User: What surface does this nanobody cover on its target, a transcriptional regulator from Gammaproteobacteria?

Target: MDVQDHAALFKALSEPARLRIIHLLHRRGELCVCDLVEALELPQSAVSRHLAYLRHQRLVTARRAGTWMYYQLAPASPFAARLLDMIGGEADALPALCRDADRLASLAPRSCN

Starting binder: EVQLVESGGGLVQPGGSLRLSCAASGFTFLYYYMSWVRQAPGKGLEWVSYISFGGSITNYADSVKGRFTISRDNSKNTLYLQMNSLRAEDTASYYCARGVAVNGNGDVWGQGTLVTVSS

Folding the sequences together gives this model.
Amino acid sequence: MDVQDHAALFKALSEPARLRIIHLLHRRGELCVCDLVEALELPQSAVSRHLAYLRHQRLVTARRAGTWMYYQLAPASPFAARLLDMIGGEADALPALCRDADRLASLAPRSCN
Amino acid sequence: EVQLVESGGGLVQPGGSLRLSCAASGFTFLYYYMSWVRQAPGKGLEWVSYISFGGSITNYADSVKGRFTISRDNSKNTLYLQMNSLRAEDTASYYCARGVAVNGNGDVWGQGTLVTVSS
């Protein structure tokens, strides 16, 4: 990876909404867009744009299961894997991320069917 | 060929300890969450624990929290499960799975290693 690739990763991670998405994906491993929208209390269009950006930067991957799109963290380099891991490890110290996690925990698990 | 091979199962008395290992090969271990999933005789799959890429994030089923510890050594491509204070209800085949397998959705699985907790 060169300096431009590293800079692109840091740019992708400099947005609060994307950090909140990454944190929730760490906690559950995989989530659908609907659960992210409810836990983050953001418009679906905003959540979808952030997920598309993360996917373009190869930080997440998506799979379709029936009518649902599911996202999970999917780093494409050792550097990206270490950055994602570090971000996840810091989350418990941040009240806003704890509030996101509490909202997520209050949601009923969705069926994969 | 992508492979996960578990080891370390056996017979142990209640209150005892075991350490399970899972040797990974054929893929870049650091790029994946790893999970332990168990299946008691005659029961369905029960997710036990997962661990993030570098190990900064771990999570456990309520039934094992405080007694089991997941860890990984990325330099050895190996996943571990330290099981302490074992109970009869921990008797199961334990499987290593690649990915977050909380809904049984790991994409690569090992053959399992049997743990029997009995007096």
């Amino acid at each position: 990876m060169d300096v431009q690739d590293h800079a692109a990763l840091f740019k992708a991670l400099s947005e609060p909404a994307r950090l909140r998405i990454i944190h929730l994906l760490h906690r559950r491993g995989e989530l659908c867009v609907c659960d992210l929208v409810e836990a983050l209390e953001l418009p679906q269009s905003a959540v979808s744009r952030h997920l598309a950006y993360l996917r373009h930067q190869r930080l997440v991957t998506a799979r379709r299961a029936g009518t649902w799109m599911y996202y999970q963290l999917a780093p494409a380099s050792p550097f990206a894997a270490r950055l994602l891991d570090m971000i996840g490890g810091e989350a418990d110290a941040l009240p806003a991320l704890c509030r996101d996690a509490d909202r997520l925990a209050s949601l009923a698990p969705r069926s994969c069917n | 060929e992508v492979q996960l091979v578990e080891s370390g199962g056996g017979l142990v008395q209640p209150g005892g300890s075991l350490r399970l290992s899972c040797a990974a090969s054929g893929f870049t271990f650091l790029y994946y969450y790893m999970s332990w999933v168990r299946q008691a005789p005659g029961k369905g799959l029960e997710w036990v624990s997962y661990i993030s890429f570098g190990g900064s994030i771990t999570n456990y089923a309520d039934s094992v929290k405080g007694r089991f510890t997941i860890s990984r050594d990325n330099s050895k491509n190996t996943l571990y499960l330290q099981m302490n204070s074992l109970r009869a209800e921990d008797t199961a085949s334990y499987y290593c799975a690649r990915g977050v397998a909380v809904n049984g959705n790991g994409d690569v699985w090992g053959q399992g290693t049997l743990v029997t907790v009995s007096s």

Advisor: It covers two helical patches, around the target's His26 and Asp85, and the neighboring loops. The binder's CDR2 loop reaches both patches, CDR1 touches His26 and the stretch around Pro78, and CDR3 meets the target's Gly29 and Glu30. Numbering is sequential along each chain and follows no antibody scheme. All structures and binding changes here are computed, not measured.

User: Binder Gly54 makes only a backbone hydrogen bond, to target Asp85. What's the binding verdict on G54L?

Advisor: Favorable: stronger binding is predicted, and this becomes the running best. Leu54 keeps the backbone bond and lies against the target's Ala81, Arg82 and Asp85. A nonpolar side chain probably helps by covering helix surface that glycine leaves open.

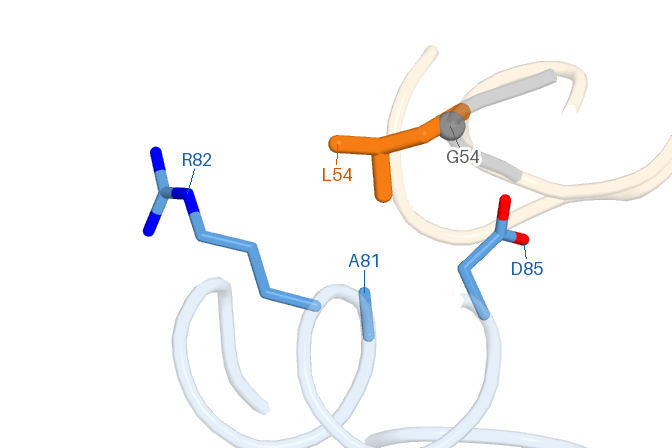
G54L beside target Ala81, Arg82 and Asp85, with the old side chain gray, the new one orange and target residues blue. In every panel, a dashed line is a polar contact in that particular model; the text counts only contacts that most of the models share.

User: Binder Tyr31 rests on target Ala76, Ser77 and Pro78, while Tyr33 hydrogen-bonds to target His26 and Ser52 to Asp85. I'm thinking about Y31F, Y33K and S52T together. Worth it?

Advisor: Probably not; binding is predicted to fall. Phe31 keeps the same neighbors, Lys33 bonds to the target backbone at Leu25 and His26, and Thr52 holds Asp85 while touching His26. These contacts don't explain the loss, and no single mutation can be blamed.

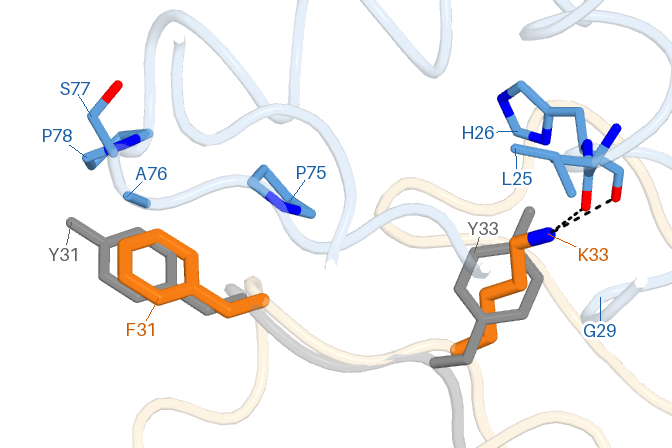
Y31F and Y33K with target Leu25, His26, Gly29 and Pro75 through Pro78.

User: Can I order Y33P, replacing the tyrosine that bonds to target His26, without worrying about losing binding?

Advisor: No, predicted binding drops sharply, and the binder cannot be placed reliably. Proline lacks tyrosine's reach and hydroxyl, and it may also distort the backbone.

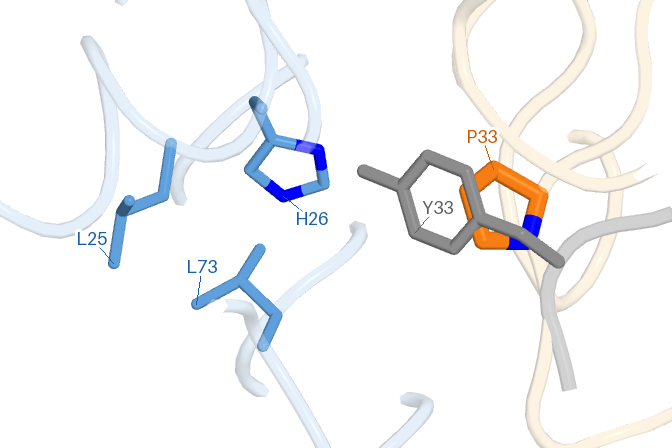
Y33P near target Leu25, His26 and Leu73.

User: Does Y33N, a polar replacement at that same His26 contact, bring stronger binding than the running best?

Advisor: No, modelled binding weakens greatly, again without a trustworthy structure. Asparagine can form hydrogen bonds but is probably too short to stand in for tyrosine here.

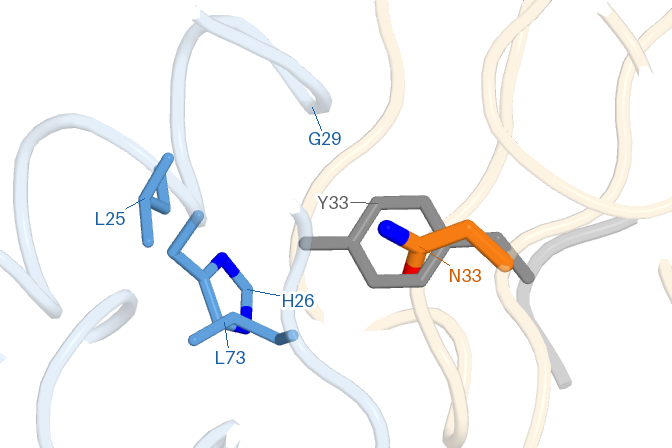
Y33N near target Leu25, His26, Gly29 and Leu73.

User: Binder Leu54 lies against target Ala81, Arg82 and Asp85. What's the verdict on L54Q?

Advisor: Unfavorable: weaker binding is expected. Gln54 retains Arg82 and Asp85, but both it and binder Leu30 lose touch with Ala81. A polar amide may be more costly to shield from water than leucine's hydrocarbon.

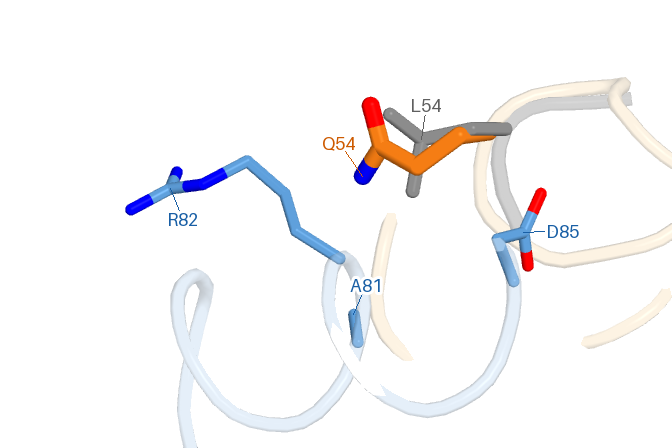
L54Q beside target Ala81, Arg82 and Asp85.

User: How about L54V, shortening the leucine on that same helix patch? Worth it?

Advisor: Not for binding; no real change is expected, so Leu54 stays. Val54 contacts only target Asp85, which binder Phe53 now leans on too. This suggests that nonpolar character matters more here than leucine's particular contacts with Ala81 and Arg82.

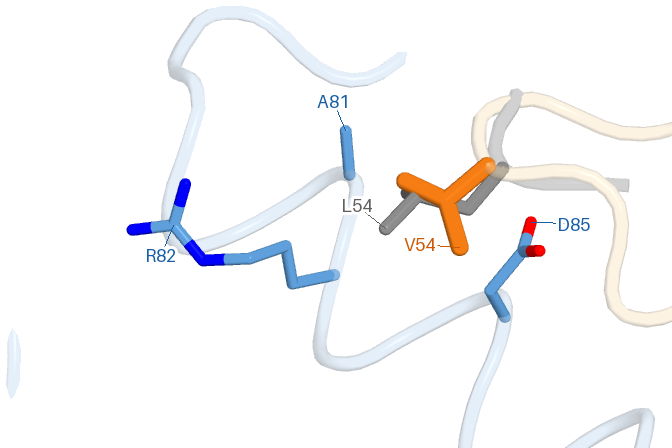
L54V beside target Ala81, Arg82 and Asp85.

User: Binder Ser52 hydrogen-bonds to target Asp85. Can I order S52F without risking binding?

Advisor: No, a large loss is predicted, with no dependable binding position. Phenylalanine removes the hydroxyl that serves Asp85, and its ring probably crowds a tight space.

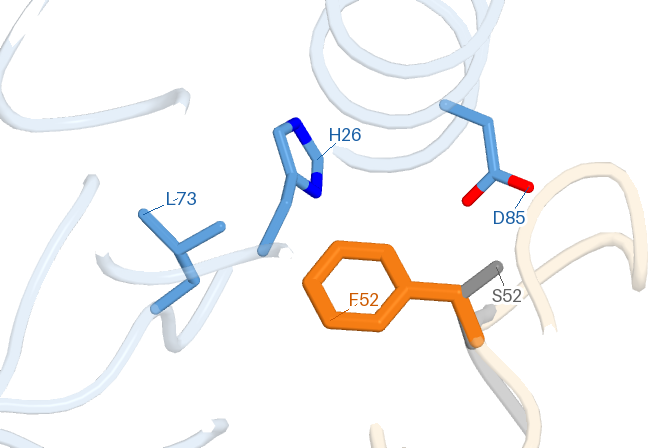
S52F among target His26, Leu73 and Asp85.

User: Binder Leu30 touches target Pro78 and Ala81, Tyr31 covers Ala76 through Pro78, and Ser56 bonds to Asp85. Does combining L30W, Y31F and S56N strengthen binding?

Advisor: No, computed binding is far weaker, and the arrangement of the complex is uncertain. Tryptophan's bulk or disturbed bonding to Asp85 could be responsible, but this step cannot separate them.

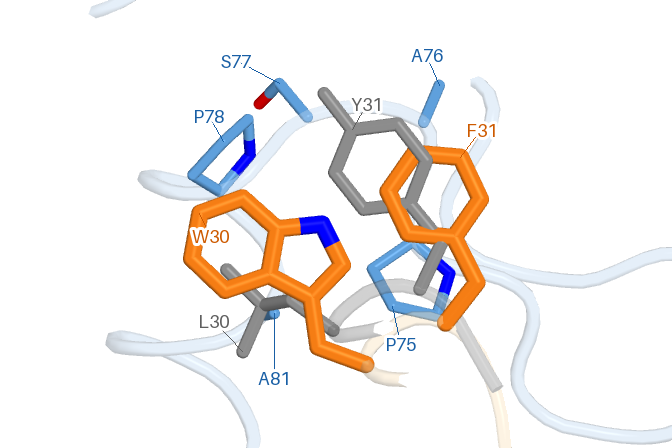
Y31F and L30W with target Pro75 through Pro78 and Ala81.

User: Binder Tyr50 bonds to the target backbone at His26, Arg27 and Gly29 and touches Arg28. Tyr33 bonds to His26, and Leu54 covers the Asp85 helix. What's the verdict on Y33K, Y50H and L54A?

Advisor: Unfavorable: predicted binding is weaker. Lys33 bonds to His26 and Ala54 still meets the helix, but His50 finds no lasting partner. The binder shifts, moving its Tyr31 onto target Ala74 and Pro75. Losing Tyr50's bonds plausibly contributes, though that mutation isn't isolated.

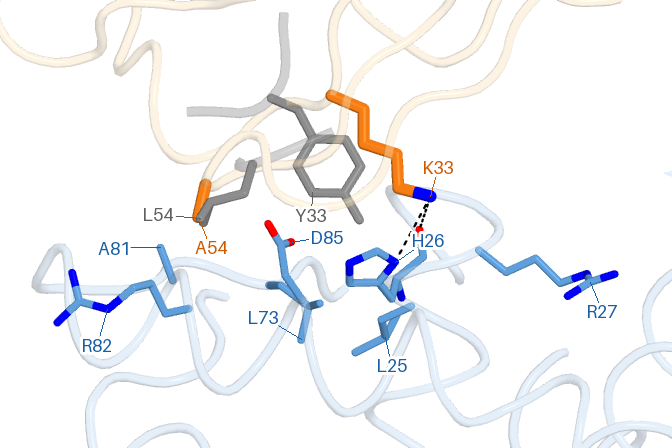
L54A and Y33K with target Leu25 through Arg27, Ala81, Arg82 and Asp85.

User: Binder Ile57 sits against target His26 and Gly88. I'm thinking about I57R. Worth it?

Advisor: Probably, yes. A large gain in binding is predicted, and I57R joins G54L in the running best. Arg57 hydrogen-bonds to His26 and the Gly88 backbone and lies along target Arg27. Nearby, binder Tyr33 switches its bond to the His26 backbone. Arginine's length and hydrogen-bond donors seem to bridge the two helices, outweighing the like charge on Arg27.

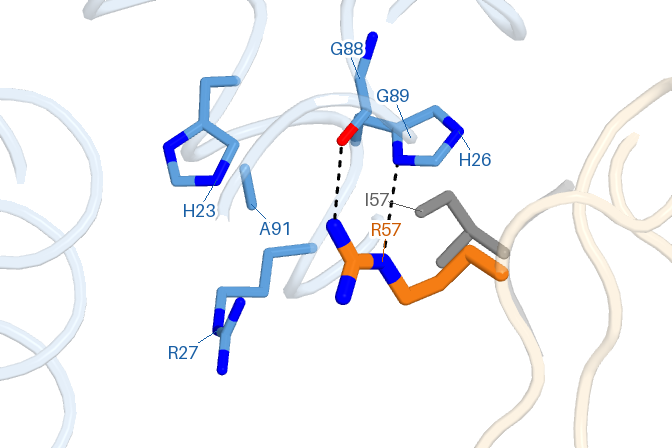
I57R among target His23, His26, Arg27, Gly88, Gly89 and Ala91.

User: Binder Tyr31 now bonds to the target backbone at Ala76 and Ser77 and touches Pro78. Val100 meets target Gly29, and Asn105 bonds to Glu30. Can I order Y31N, V100P and N105S without losing binding?

Advisor: Yes, binding is predicted to improve, and all three enter the running best. Asn31 touches only Ser77, Pro100 reaches target Gln72 as well as Gly29, and Ser105 meets target Arg63. Binder Tyr50 also gains a bond to the Gly29 backbone. Proline may steady CDR3, but the credit belongs to the group.

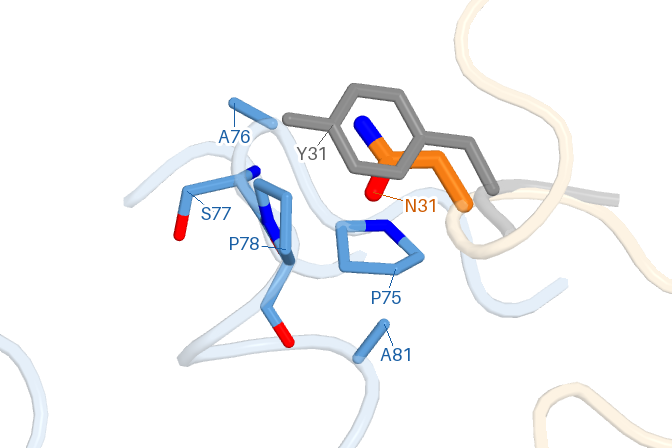
Y31N with target Pro75 through Pro78 and Ala81.

User: Binder Asn103 bonds to target Glu30 and Arg63 and rests on Tyr70. Gly104 grazes Arg63, and Leu30 touches Pro78. Do L30K, N103R and G104D beat the running best?

Advisor: No, modelled binding weakens greatly. Arg103 keeps only Tyr70, Asp104 has no stable contact, and Lys30, still on Pro78, brings positive charge near target Arg82. Lost hydrogen bonds and charge repulsion are both plausible causes.

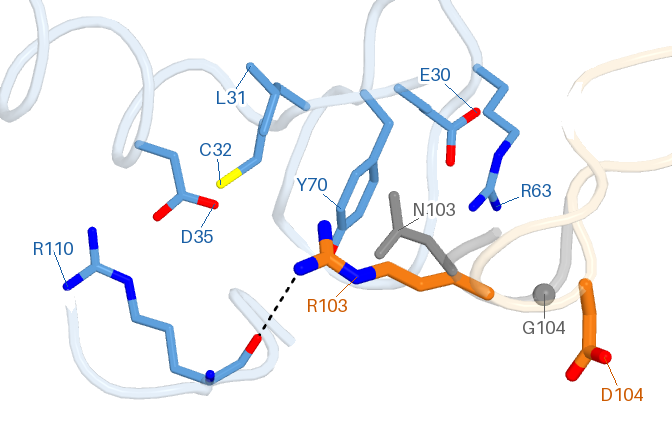
N103R and G104D with target residues including Glu30, Arg63 and Tyr70.

User: In the running best, binder Arg57 bonds to target His26 and Gly88 and also forms a salt bridge with Asp92. What's the verdict on R57D?

Advisor: Unfavorable: binding is computed to weaken. Asp57 merely touches His26. It is probably too short to span the helices, and its negative charge cannot pair with Asp92.

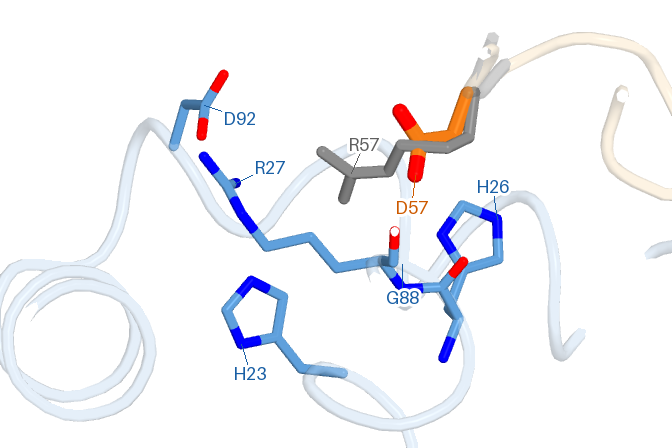
R57D among target His23, His26, Arg27, Gly88 and Asp92.

User: Binder Leu30 contacts just target Pro78. Is L30M worth it?

Advisor: Not for binding, which is expected to stay about level, so Leu30 remains. Met30 keeps Pro78 and adds target Arg82, but that extra contact apparently brings little.

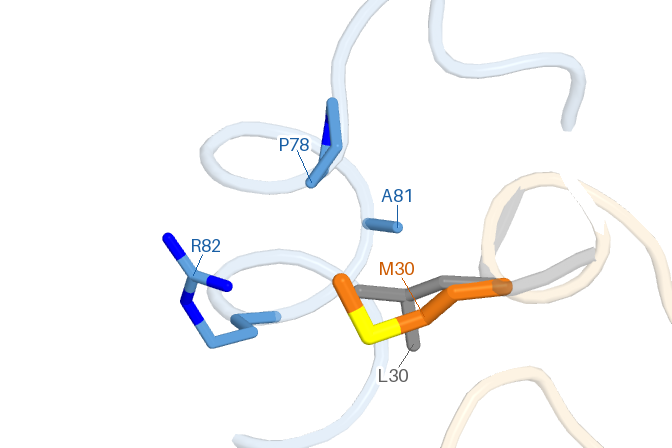
L30M beside target Pro78, Ala81 and Arg82.

User: Binder Phe53 nestles among target Leu73, Pro75, Ala81, Leu84 and Asp85. Ser56 bonds to His26 and Asp85, and Arg57 links His26 to Gly88 and Asp92. Can I safely order F53Y, S56L and R57D?

Advisor: No, predicted binding falls steeply, and no reliable complex emerges. R57D is already unfavorable alone. Putting a hydroxyl into Phe53's largely nonpolar pocket and removing the one on Ser56 may add to the damage.

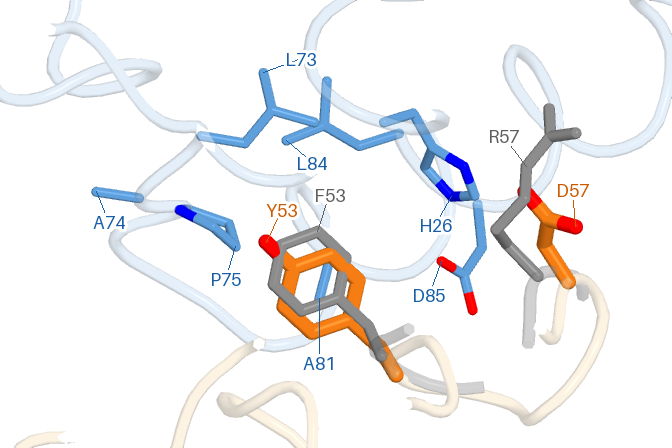
F53Y and R57D with target His26, Leu73 through Pro75, Ala81, Leu84 and Asp85.

User: Binder Leu30 touches target Pro78, Arg57 spans the helices, and Pro100 meets Gly29 and Gln72. Do L30S, R57Y and P100V bring stronger binding?

Advisor: No, much weaker binding is predicted. Ser30 only brushes Pro78 and Ala81, Tyr57 lies on His26 and Arg27 without arginine's hydrogen bonds or salt bridge, and Val100 loses Gln72. CDR3's hold on target Glu30 also loosens. The losses probably add up.

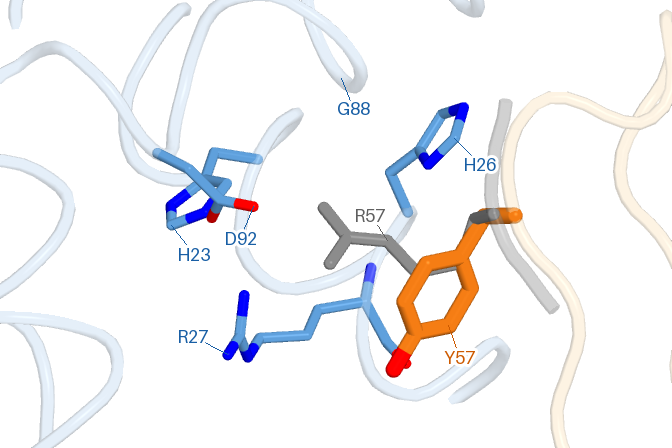
R57Y among target His23, His26, Arg27, Gly88 and Asp92.

User: Binder Ser52 now touches target His26 while bonding to Asp85. What's the verdict on S52Y?

Advisor: Strongly unfavorable: predicted binding is far weaker, and the binder's placement is unresolved. Tyrosine fares like phenylalanine despite its hydroxyl, which suggests there is no room for a ring.

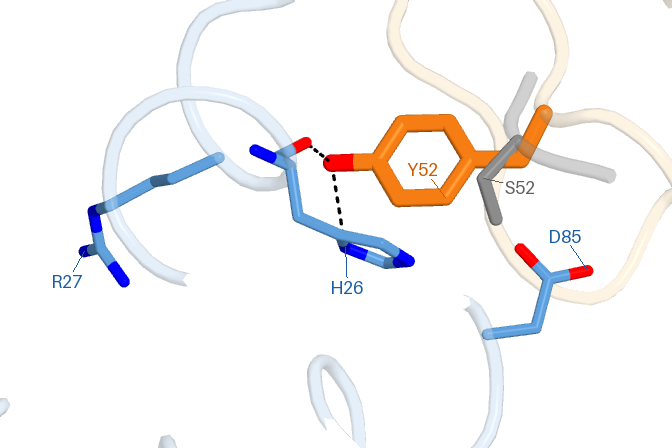
S52Y near target His26, Arg27 and Asp85.

User: Which design comes out best overall?

Advisor: The one carrying Y31N, G54L, I57R, V100P and N105S. It is predicted to bind far better than the start, and its interface is modelled with confidence.

Its sequence: EVQLVESGGGLVQPGGSLRLSCAASGFTFLNYYMSWVRQAPGKGLEWVSYISFLGSRTNYADSVKGRFTISRDNSKNTLYLQMNSLRAEDTASYYCARGPAVNGSGDVWGQGTLVTVSS

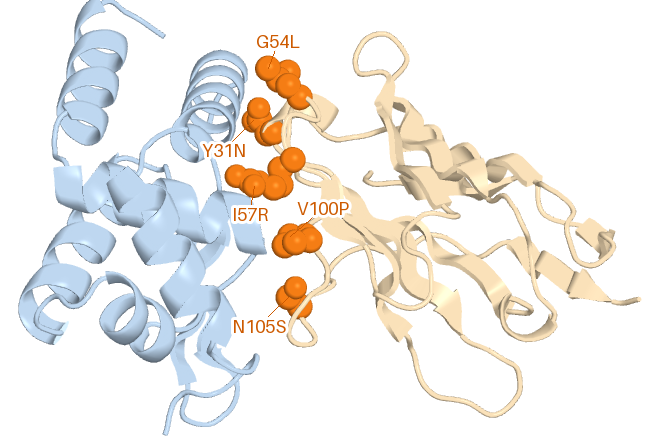
The whole final complex, with the target pale blue, the binder pale orange and side chains that differ from the start as orange spheres.

User: So what does this target want from a binder?

Advisor: The predictions favor a CDR2 that ties the target's His26 and Asp85 together. That means small hydroxyl side chains at binder positions 52 and 56, phenylalanine in the nonpolar pocket at 53, and leucine or valine at 54. The clearest single gain comes from arginine at 57, which reaches target His26, Gly88 and Asp92.

Around that core, they favor binder Tyr33 and Tyr50 bonding to the target backbone from His26 to Gly29, and Asn103 bonding to target Glu30 and Arg63. Asn31, Pro100 and Ser105 are favored as a set, and binder position 30 accepts leucine or methionine. The preferences at 50, 53, 56 and 103 are less certain, since they rest on contacts and combined mutations.

The predictions argue against aromatic rings at 52, proline or asparagine at 33, glutamine at 54 and aspartate at 57.